# Exploring a minibinder interface with stringent starvation protein A

The target is stringent starvation protein A from unclassified Nitrosomonadales.

Target sequence: MMKLYSNSVDPFSHRCRIVLFEKGMDFEVIDVDLTNKPEDLAILSPYSDSPVLVERDLVLTDANIINEYIDERFPHPQLMPPDPVMRARARLFLKDFENQLFVHMHDLESNEKLKADSARKVVTDVLIQISPILGKQPYLLHEEYSMLDVAIAPLLWRLDHYDIKLPSSCAPLLKYANKIFERPLFHEAMSPAEKAMRP

Starting minibinder sequence: GRRRRRRENAMSLEEQLELIREVAEAAATVPKELRQEVGERISLLMLMVGFLDGEDALTLEEIKAILEQIVARALERRRQ

Backbone model:
Amino acid sequence: MMKLYSNSVDPFSHRCRIVLFEKGMDFEVIDVDLTNKPEDLAILSPYSDSPVLVERDLVLTDANIINEYIDERFPHPQLMPPDPVMRARARLFLKDFENQLFVHMHDLESNEKLKADSARKVVTDVLIQISPILGKQPYLLHEEYSMLDVAIAPLLWRLDHYDIKLPSSCAPLLKYANKIFERPLFHEAMSPAEKAMRP
Amino acid sequence: GRRRRRRENAMSLEEQLELIREVAEAAATVPKELRQEVGERISLLMLMVGFLDGEDALTLEEIKAILEQIVARALERRRQ
């Protein structure tokens, strides 16, 4: 019924797969190669390759839009706060992660050394900043796994892949990351290529 | 760790956010070219603090250390 067109190594596709597996409903993941866009996807989504969610006549792009729709469609387990004020704050938090962390992920994969090095420095600085806070509670929005944890998990999984080296003061962040990686549904949401990113 | 009474040993959420705002205003004295970056980092800090339980709140020392680190790392990146 619900179809996710997903690239096997794209961290934004990864984020959407995590939400689908956490919800545990019937869905289909359609693996896409960005150089060989499926014909039906090209008709439905001429400007975006992955992630794309299709349900009947609904076509959604943008990982955050897709994931919020899934969370509203299937409220258990709930991944966004139900309270309107806290929900708005969670959206702002996710927007700040996009602007300060995730915007740099394309450059982290660049063959251009200056772009990749610049992205590593900025991402490293943000991760160092948030690490002490992550030691204070189990998850980013408090005691329950949430959309913010989903959003950052693909980046944390890829730290070695991006050659991001963190100082020992980031032990709280690494402990938090390992807690996320130990979730059975996180493991189930990974592609074989993503599993290979960490020995 | 052993928890303490909120009034004596931990700041309320409002107190934490107000301290962060005060330090952010003082940090606005950094060079103009760094103010946007520092402001963005402080905004993220405020959002994260807003989701901490009062029992797990940051101490004054922890908040000050994070704010000092934000400024120091911005200055270091400028020199490079």

Every structure and every effect described here comes from computation, not from experiment.

## Helix 2 and the loop that follows it

The first candidate carries L52I. Binder L52 lies in the loop after helix 2 and rests against target Q137. What does this mutation do to binding?

Result: It is predicted to impair binding, so the starting design remains the baseline. I52 leans on target I133 instead, and binder D53 loses both its hydrogen bond and its packing with target H142. Isoleucine branches closer to the backbone than leucine, which may shift the loop in this design.

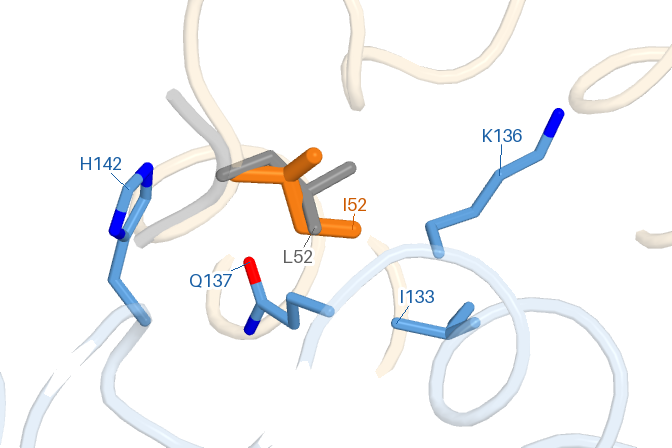
Binder L52I near target I133, K136, Q137 and H142, with the old side chain in gray, the new one in orange and target residues in blue. In every panel, a dashed line is a polar contact in that particular model; the text follows the consensus of the predictions, so the two can differ.

Now take L47F+A57H. Binder L47, on helix 2, lies against target L92 and D96, while A57, in the loop, only grazes target K136. Does this candidate bind less or more avidly than the baseline?

Result: Less avidly, by prediction, and both mutations are dropped. F47 keeps the old partners and adds target F93, while H57 still only grazes K136. The added contact does not explain the decline, and either mutation could be responsible.

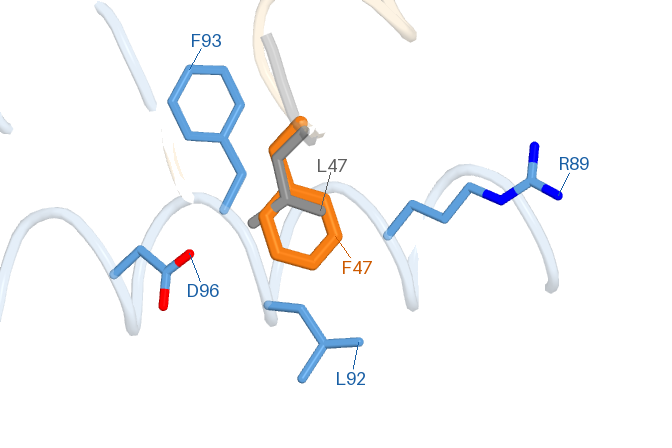
Binder L47F beside target R89, L92, F93 and D96.

A57Q replaces that same loop alanine, at the fringe of target K136, with a longer, polar side chain. Would this candidate be preferred over the baseline for engaging the target?

Result: Yes, it is predicted to bind better, and A57Q enters the baseline. Q57 has no lasting contact with the target, so the contacts offer no explanation. An indirect effect on the loop is possible.

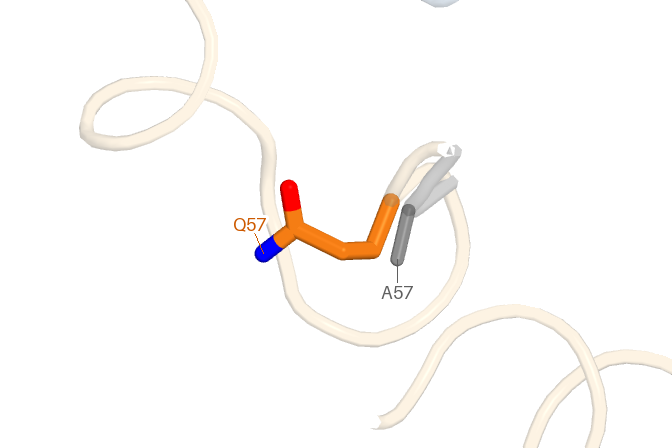
Binder A57Q, with no target residue near enough to be drawn.

## The charged contacts of helix 3 and their helix 2 neighbours

E62F+I70M changes two positions on binder helix 3. E62 forms a salt bridge with target K136, and I70 sits against target Q129. Would this count as an affinity-maturing change?

Result: No, it erodes the predicted affinity and is set aside. F62 lies against target P132 and K136 but cannot pair with the lysine's charge, and M70 hardly reaches Q129. Binder L58 also leaves K136, and binder D53 loses its hydrogen bond to target H142. These losses may outweigh the packing gained along helix 2, though neither mutation can be blamed individually.

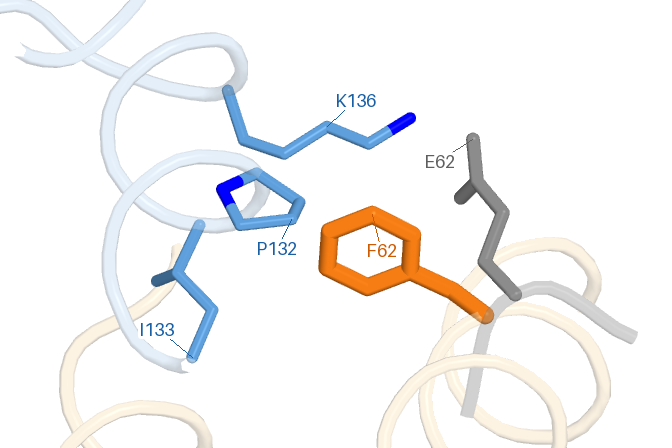
Binder E62F beside target P132, I133 and K136.

Consider E40Y+R77D. Binder E40, on helix 2, meets target Q100 in a hydrogen bond involving the backbone. R77, on helix 3, packs against target K121 and forms a salt bridge with target D125. Does this pair weaken the interaction?

Result: Yes, the modelled interaction weakens, and the baseline stands. Y40 keeps the hydrogen bond and adds packing on Q100. D77 forms a salt bridge with K121 but brings negative charge close to D125, while binder R73 now sits near the like-charged K121. Repulsion is a plausible cause, although the tyrosine may contribute.

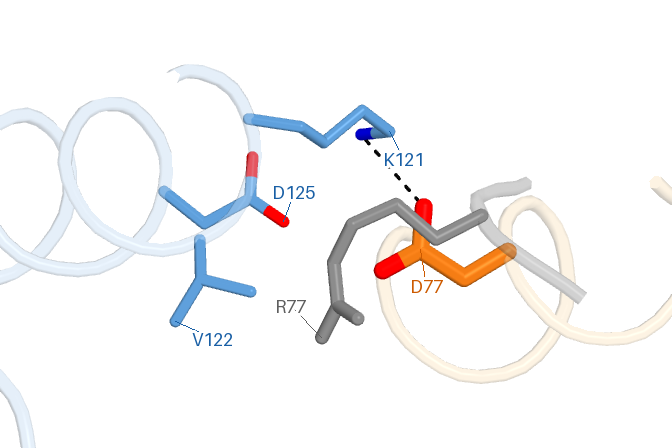
Binder R77D among target K121, V122 and D125.

R41H+R73E replaces two binder arginines. R41, on helix 2, lies against target V126 and Q129, with a backbone hydrogen bond to the latter. R73, on helix 3, packs against target D125 and I128 and forms a salt bridge with D125. What do these mutations do to binding?

Result: They severely impair predicted binding and are discarded. The candidate has no reliable placement on the target, so its contacts cannot be read. Histidine lacks arginine's reach, and glutamate at position 73 could repel D125. Either might be the cause.

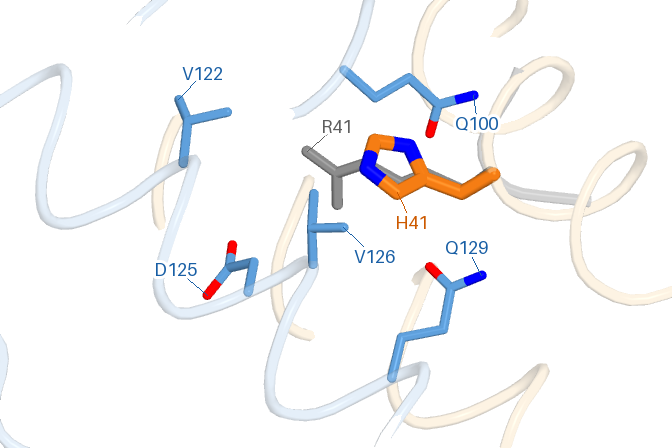
Binder R41H, with the candidate overlaid on the earlier design's pose, near target Q100, V122, D125, V126 and Q129.

## The hydrophobic face of helix 2

R41H+M48A again replaces the binder arginine that lies on target V126 and Q129. It also changes binder M48, which nestles among target F93, I130 and I133. Does this candidate bind less or more avidly than the baseline?

Result: Far less avidly, the prediction says, and it is not kept. Again, no trustworthy binding arrangement emerges. Alanine would probably leave a gap in the hydrophobic patch that methionine fills, but its effect cannot be separated from that of R41H.

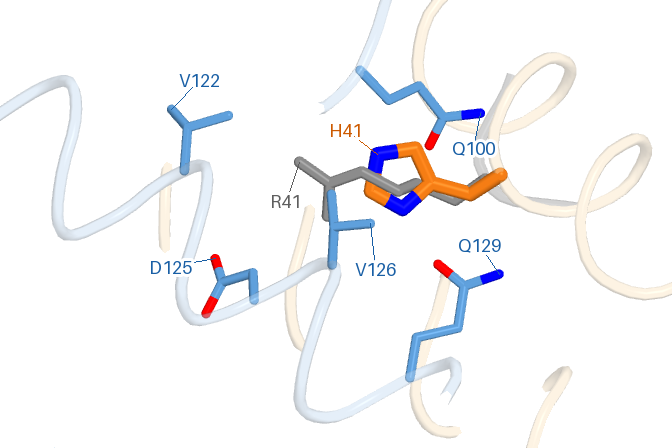
Binder R41H with target Q100, V122, D125, V126 and Q129.

At the end of helix 2, binder F51 is surrounded by target M86, R89, A90, F93 and L141. Would an F51M candidate be preferred over the baseline?

Result: No; neither is predicted to bind appreciably better, so F51 stays. M51 keeps these partners except A90, and binder G50 gains a backbone hydrogen bond to target R89, while some packing is lost elsewhere. A flexible nonpolar side chain seems able to do most of the ring's job.

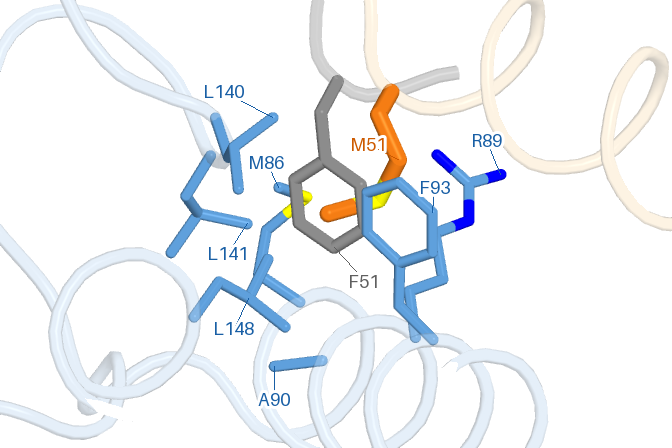
Binder F51M among target M86, R89, A90, F93, L140, L141 and L148.

Binder L45, also on helix 2, only brushes target Q129 and I133 in the baseline. Would L45F mature the affinity?

Result: No, the computed affinity falls, and leucine is retained. F45 does pack against I133, and binder L44 gains target D96. However, binder L47 loses its packing on D96, and binder R73 loses its packing on target D125. The larger ring may gain its contact by disturbing the fit of its neighbours.

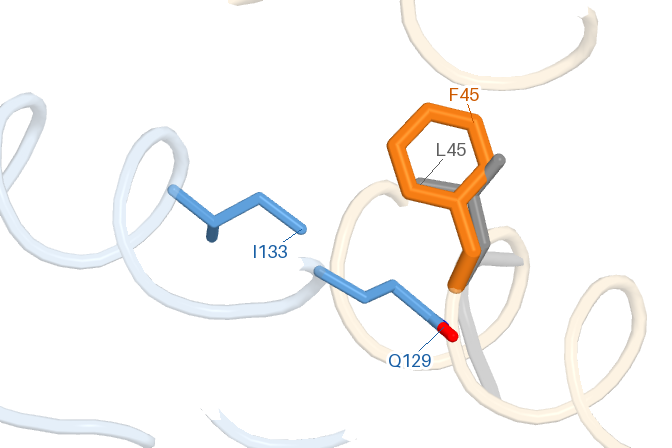
Binder L45F next to target Q129 and I133.

## Around target K136 and D125

L52Q+E62D alters binder L52, which now lies on target I133 and Q137, and shortens binder E62, the salt-bridge partner of target K136. Does this weaken the interaction?

Result: No, the predicted interaction is essentially unaffected, and the baseline is unchanged. Q52 hydrogen-bonds to Q137, D62 scarcely reaches K136, and binder L58 gains packing on I133. The gains may offset the losses, or the salt bridge may simply contribute little.

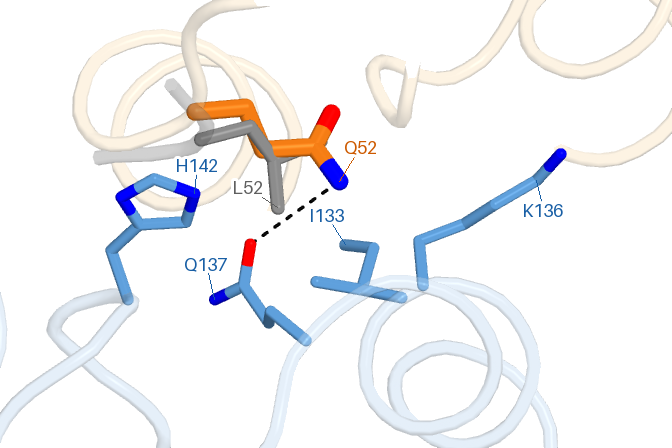
Binder L52Q near target I133, K136, Q137 and H142.

Now R77D comes alone, reversing the charge of the binder residue that rests on target K121 and pairs with target D125. What does it do to binding?

Result: It impairs modelled binding, so R77 stays. D77 packs against K121 and forms a salt bridge with it, but again sits close to the negative D125. The new bridge apparently does not repay turning attraction to D125 into repulsion. This mutation could therefore account for the decline of E40Y+R77D, without telling us what E40Y does alone.

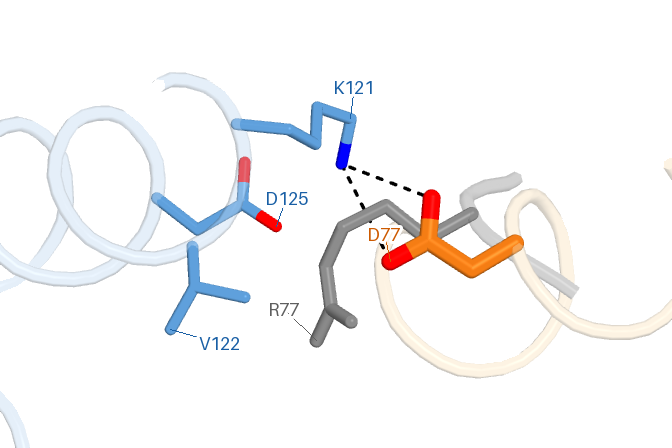
Binder R77D with target K121, V122 and D125.

## The two ends of helix 2 and the adjoining loop

F51Y adds a hydroxyl to the binder ring that sits among target M86, R89, A90, F93 and L141. Does this candidate bind less or more avidly than the baseline?

Result: It is expected to bind less avidly and is dropped. Y51 retains M86, F93 and L141 but loses R89 and A90, and its hydroxyl gains no hydrogen bond with the target. Since methionine is tolerated here, the likely problem is a polar tip on a rigid ring in a largely nonpolar pocket.

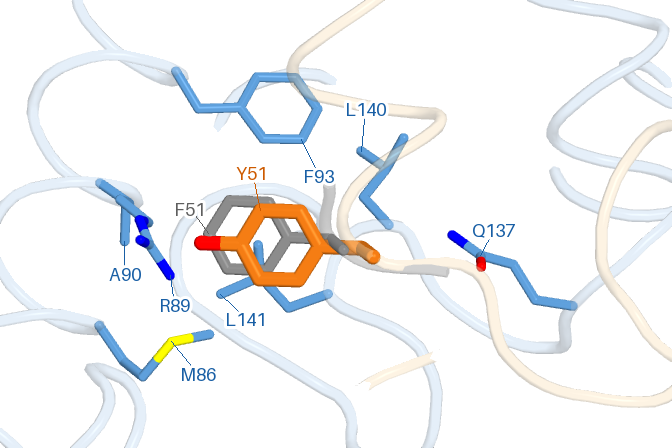
Binder F51Y among target M86, R89, A90, F93, Q137, L140 and L141.

E40R+L52Y changes binder E40, with its backbone hydrogen bond to target Q100, and binder L52, which contacts target I133 and Q137. Would this candidate be preferred over the baseline?

Result: No, the baseline is predicted to bind far better and remains in place. R40 keeps the hydrogen bond and packs on Q100, while Y52 trades I133 for target K136. Binder R41, L44 and D53 lose their packing on target Q129, packing on Q100 and hydrogen bond to target H142, respectively. Binder E37 also approaches the like-charged target D125. These scattered changes suggest a shifted fit that cannot be assigned to one mutation.

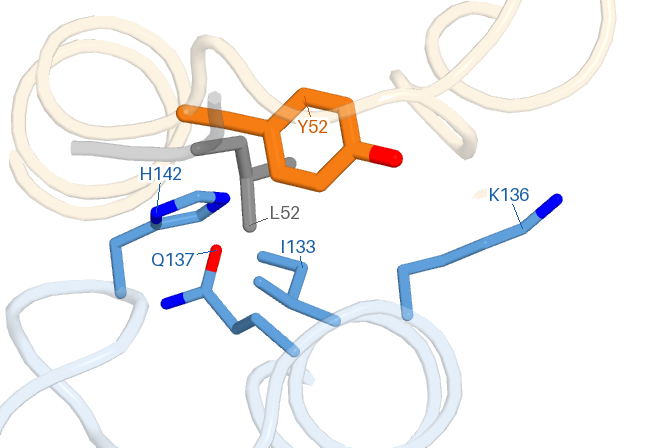
Binder L52Y beside target I133, K136, Q137 and H142.

In R41Q+D56Y, the first mutation replaces the binder arginine lying on target V126 and Q129. The second replaces binder D56, a loop residue that touches target K136 and sits near the like-charged target E143. Is this an affinity-maturing change?

Result: No, predicted affinity drops sharply, and both mutations are discarded. The candidate cannot be placed on the target with confidence, despite removing a possible repulsion. Every candidate so far that lacks R41 behaves this way. That points to the arginine, although each carries a second mutation.

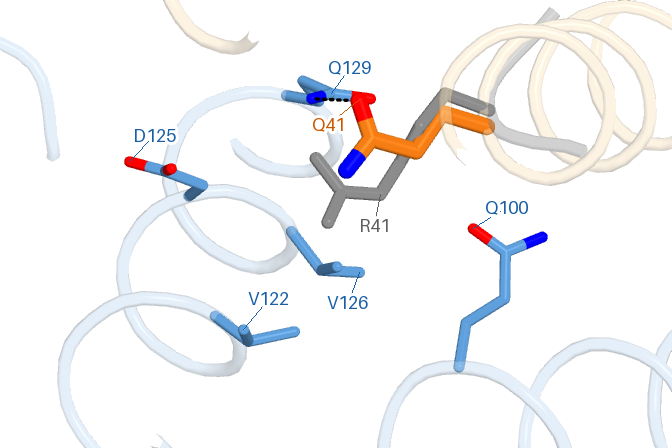
Binder R41Q near target Q100, V122, D125, V126 and Q129.

L52I returns, now on the baseline containing A57Q, where binder L52 touches target I133 and Q137. Does it weaken the interaction here?

Result: No, the computed interaction stays about the same, and L52 is kept. I52 moves to target K136, while binder L45 and L58 pick up packing on I133, perhaps compensating. The same mutation fares worse in the starting design, so its modelled effect may depend on the surrounding loop.

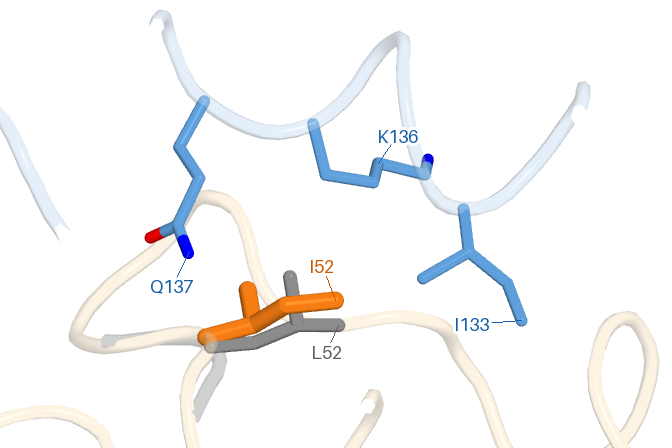
Binder L52I beside target I133, K136 and Q137.

## Near target D96 and I128

L47N puts a polar amide in place of the binder leucine that lies against target L92 and D96. What does this do to binding?

Result: It leaves predicted binding about unchanged and is not adopted. N47 hydrogen-bonds to D96 and packs against target F93, and binder L44 gains contacts with D96 and target I130. With both nonpolar and charged neighbours, this position seems able to exchange some packing for a hydrogen bond.

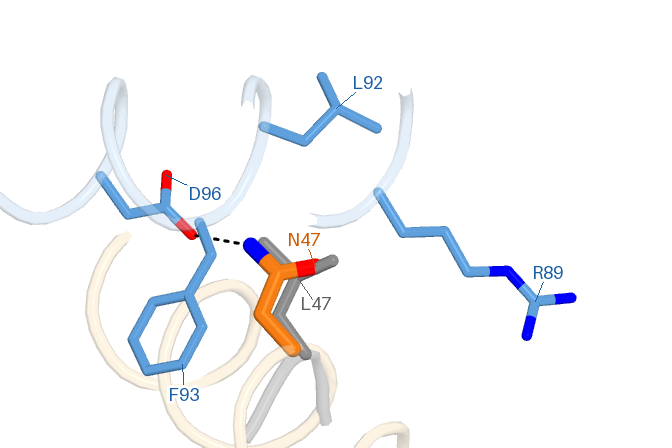
Binder L47N among target R89, L92, F93 and D96.

L47I+Q69F changes the same binder leucine, next to target L92 and D96, together with binder Q69 on helix 3, which only skims target I128. Does this candidate bind less or more avidly than the baseline?

Result: More avidly, according to the prediction, and it becomes the baseline. I47 packs against target L92 and F93, and F69 spreads across target D125, I128 and Q129. Binder L44 gains a backbone hydrogen bond to D96 and packing on target I130, while binder L58 reaches target I133. Broader packing on both helices is the likely reason, but neither mutation is tested alone.

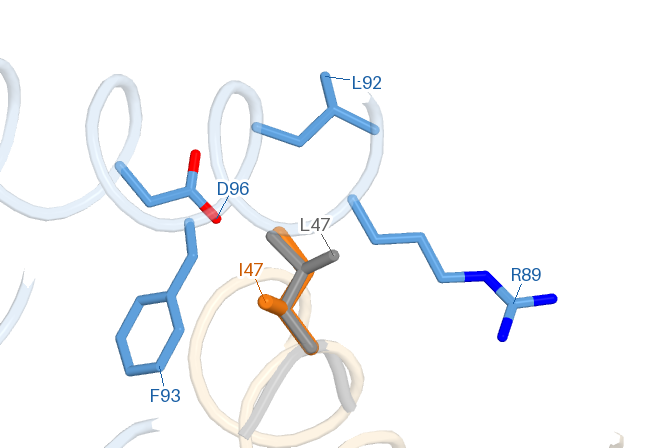
Binder L47I among target R89, L92, F93 and D96.

## The complete interface

The best design overall carries L47I+A57Q+Q69F. It is predicted to bind better than the starting design, with a confidently modelled interface.

Final sequence: GRRRRRRENAMSLEEQLELIREVAEAAATVPKELRQEVGERISLLMIMVGFLDGEDQLTLEEIKAILEFIVARALERRRQ

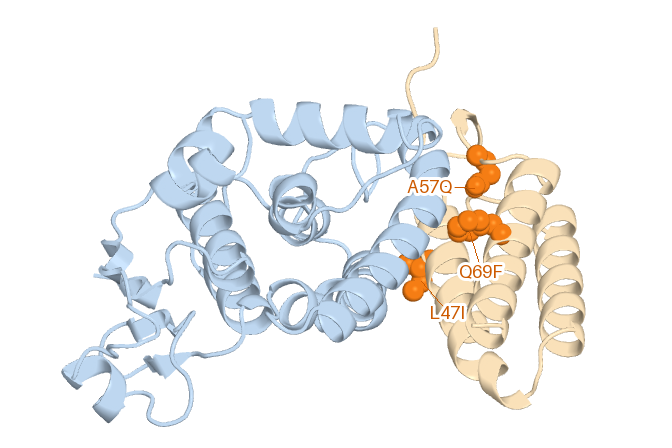
The whole final complex, with the target in pale blue, the binder in pale orange and the side chains that differ from the start as orange spheres.

What, then, does this target want from a binder? The predictions favor a nonpolar face on helix 2, with binder L44, I47, M48 and F51 gathered around target F93, and L44 and M48 reaching target I130. Position 51 accepts phenylalanine or methionine, and position 47 also tolerates asparagine. Binder S43 hydrogen-bonds to target D96 beside this patch.

They also favor keeping the long arginine at binder position 41, against target Q100, V126 and Q129, and positive charge at positions 73 and 77, facing target D125. Only R77 is tested by a single mutation. Phenylalanine at 69, over target I128, is favored in combination with I47. In the loop, binder L52 and L58 cover target I133 and K136, and Q57 is preferred to alanine for reasons the contacts do not reveal.

The predictions argue against aspartate at binder position 77, tyrosine at 51 and phenylalanine at 45. They also advise caution about replacing R41, shrinking M48 or placing aromatic rings at 47, 52 or 62, although that evidence comes only from paired mutations.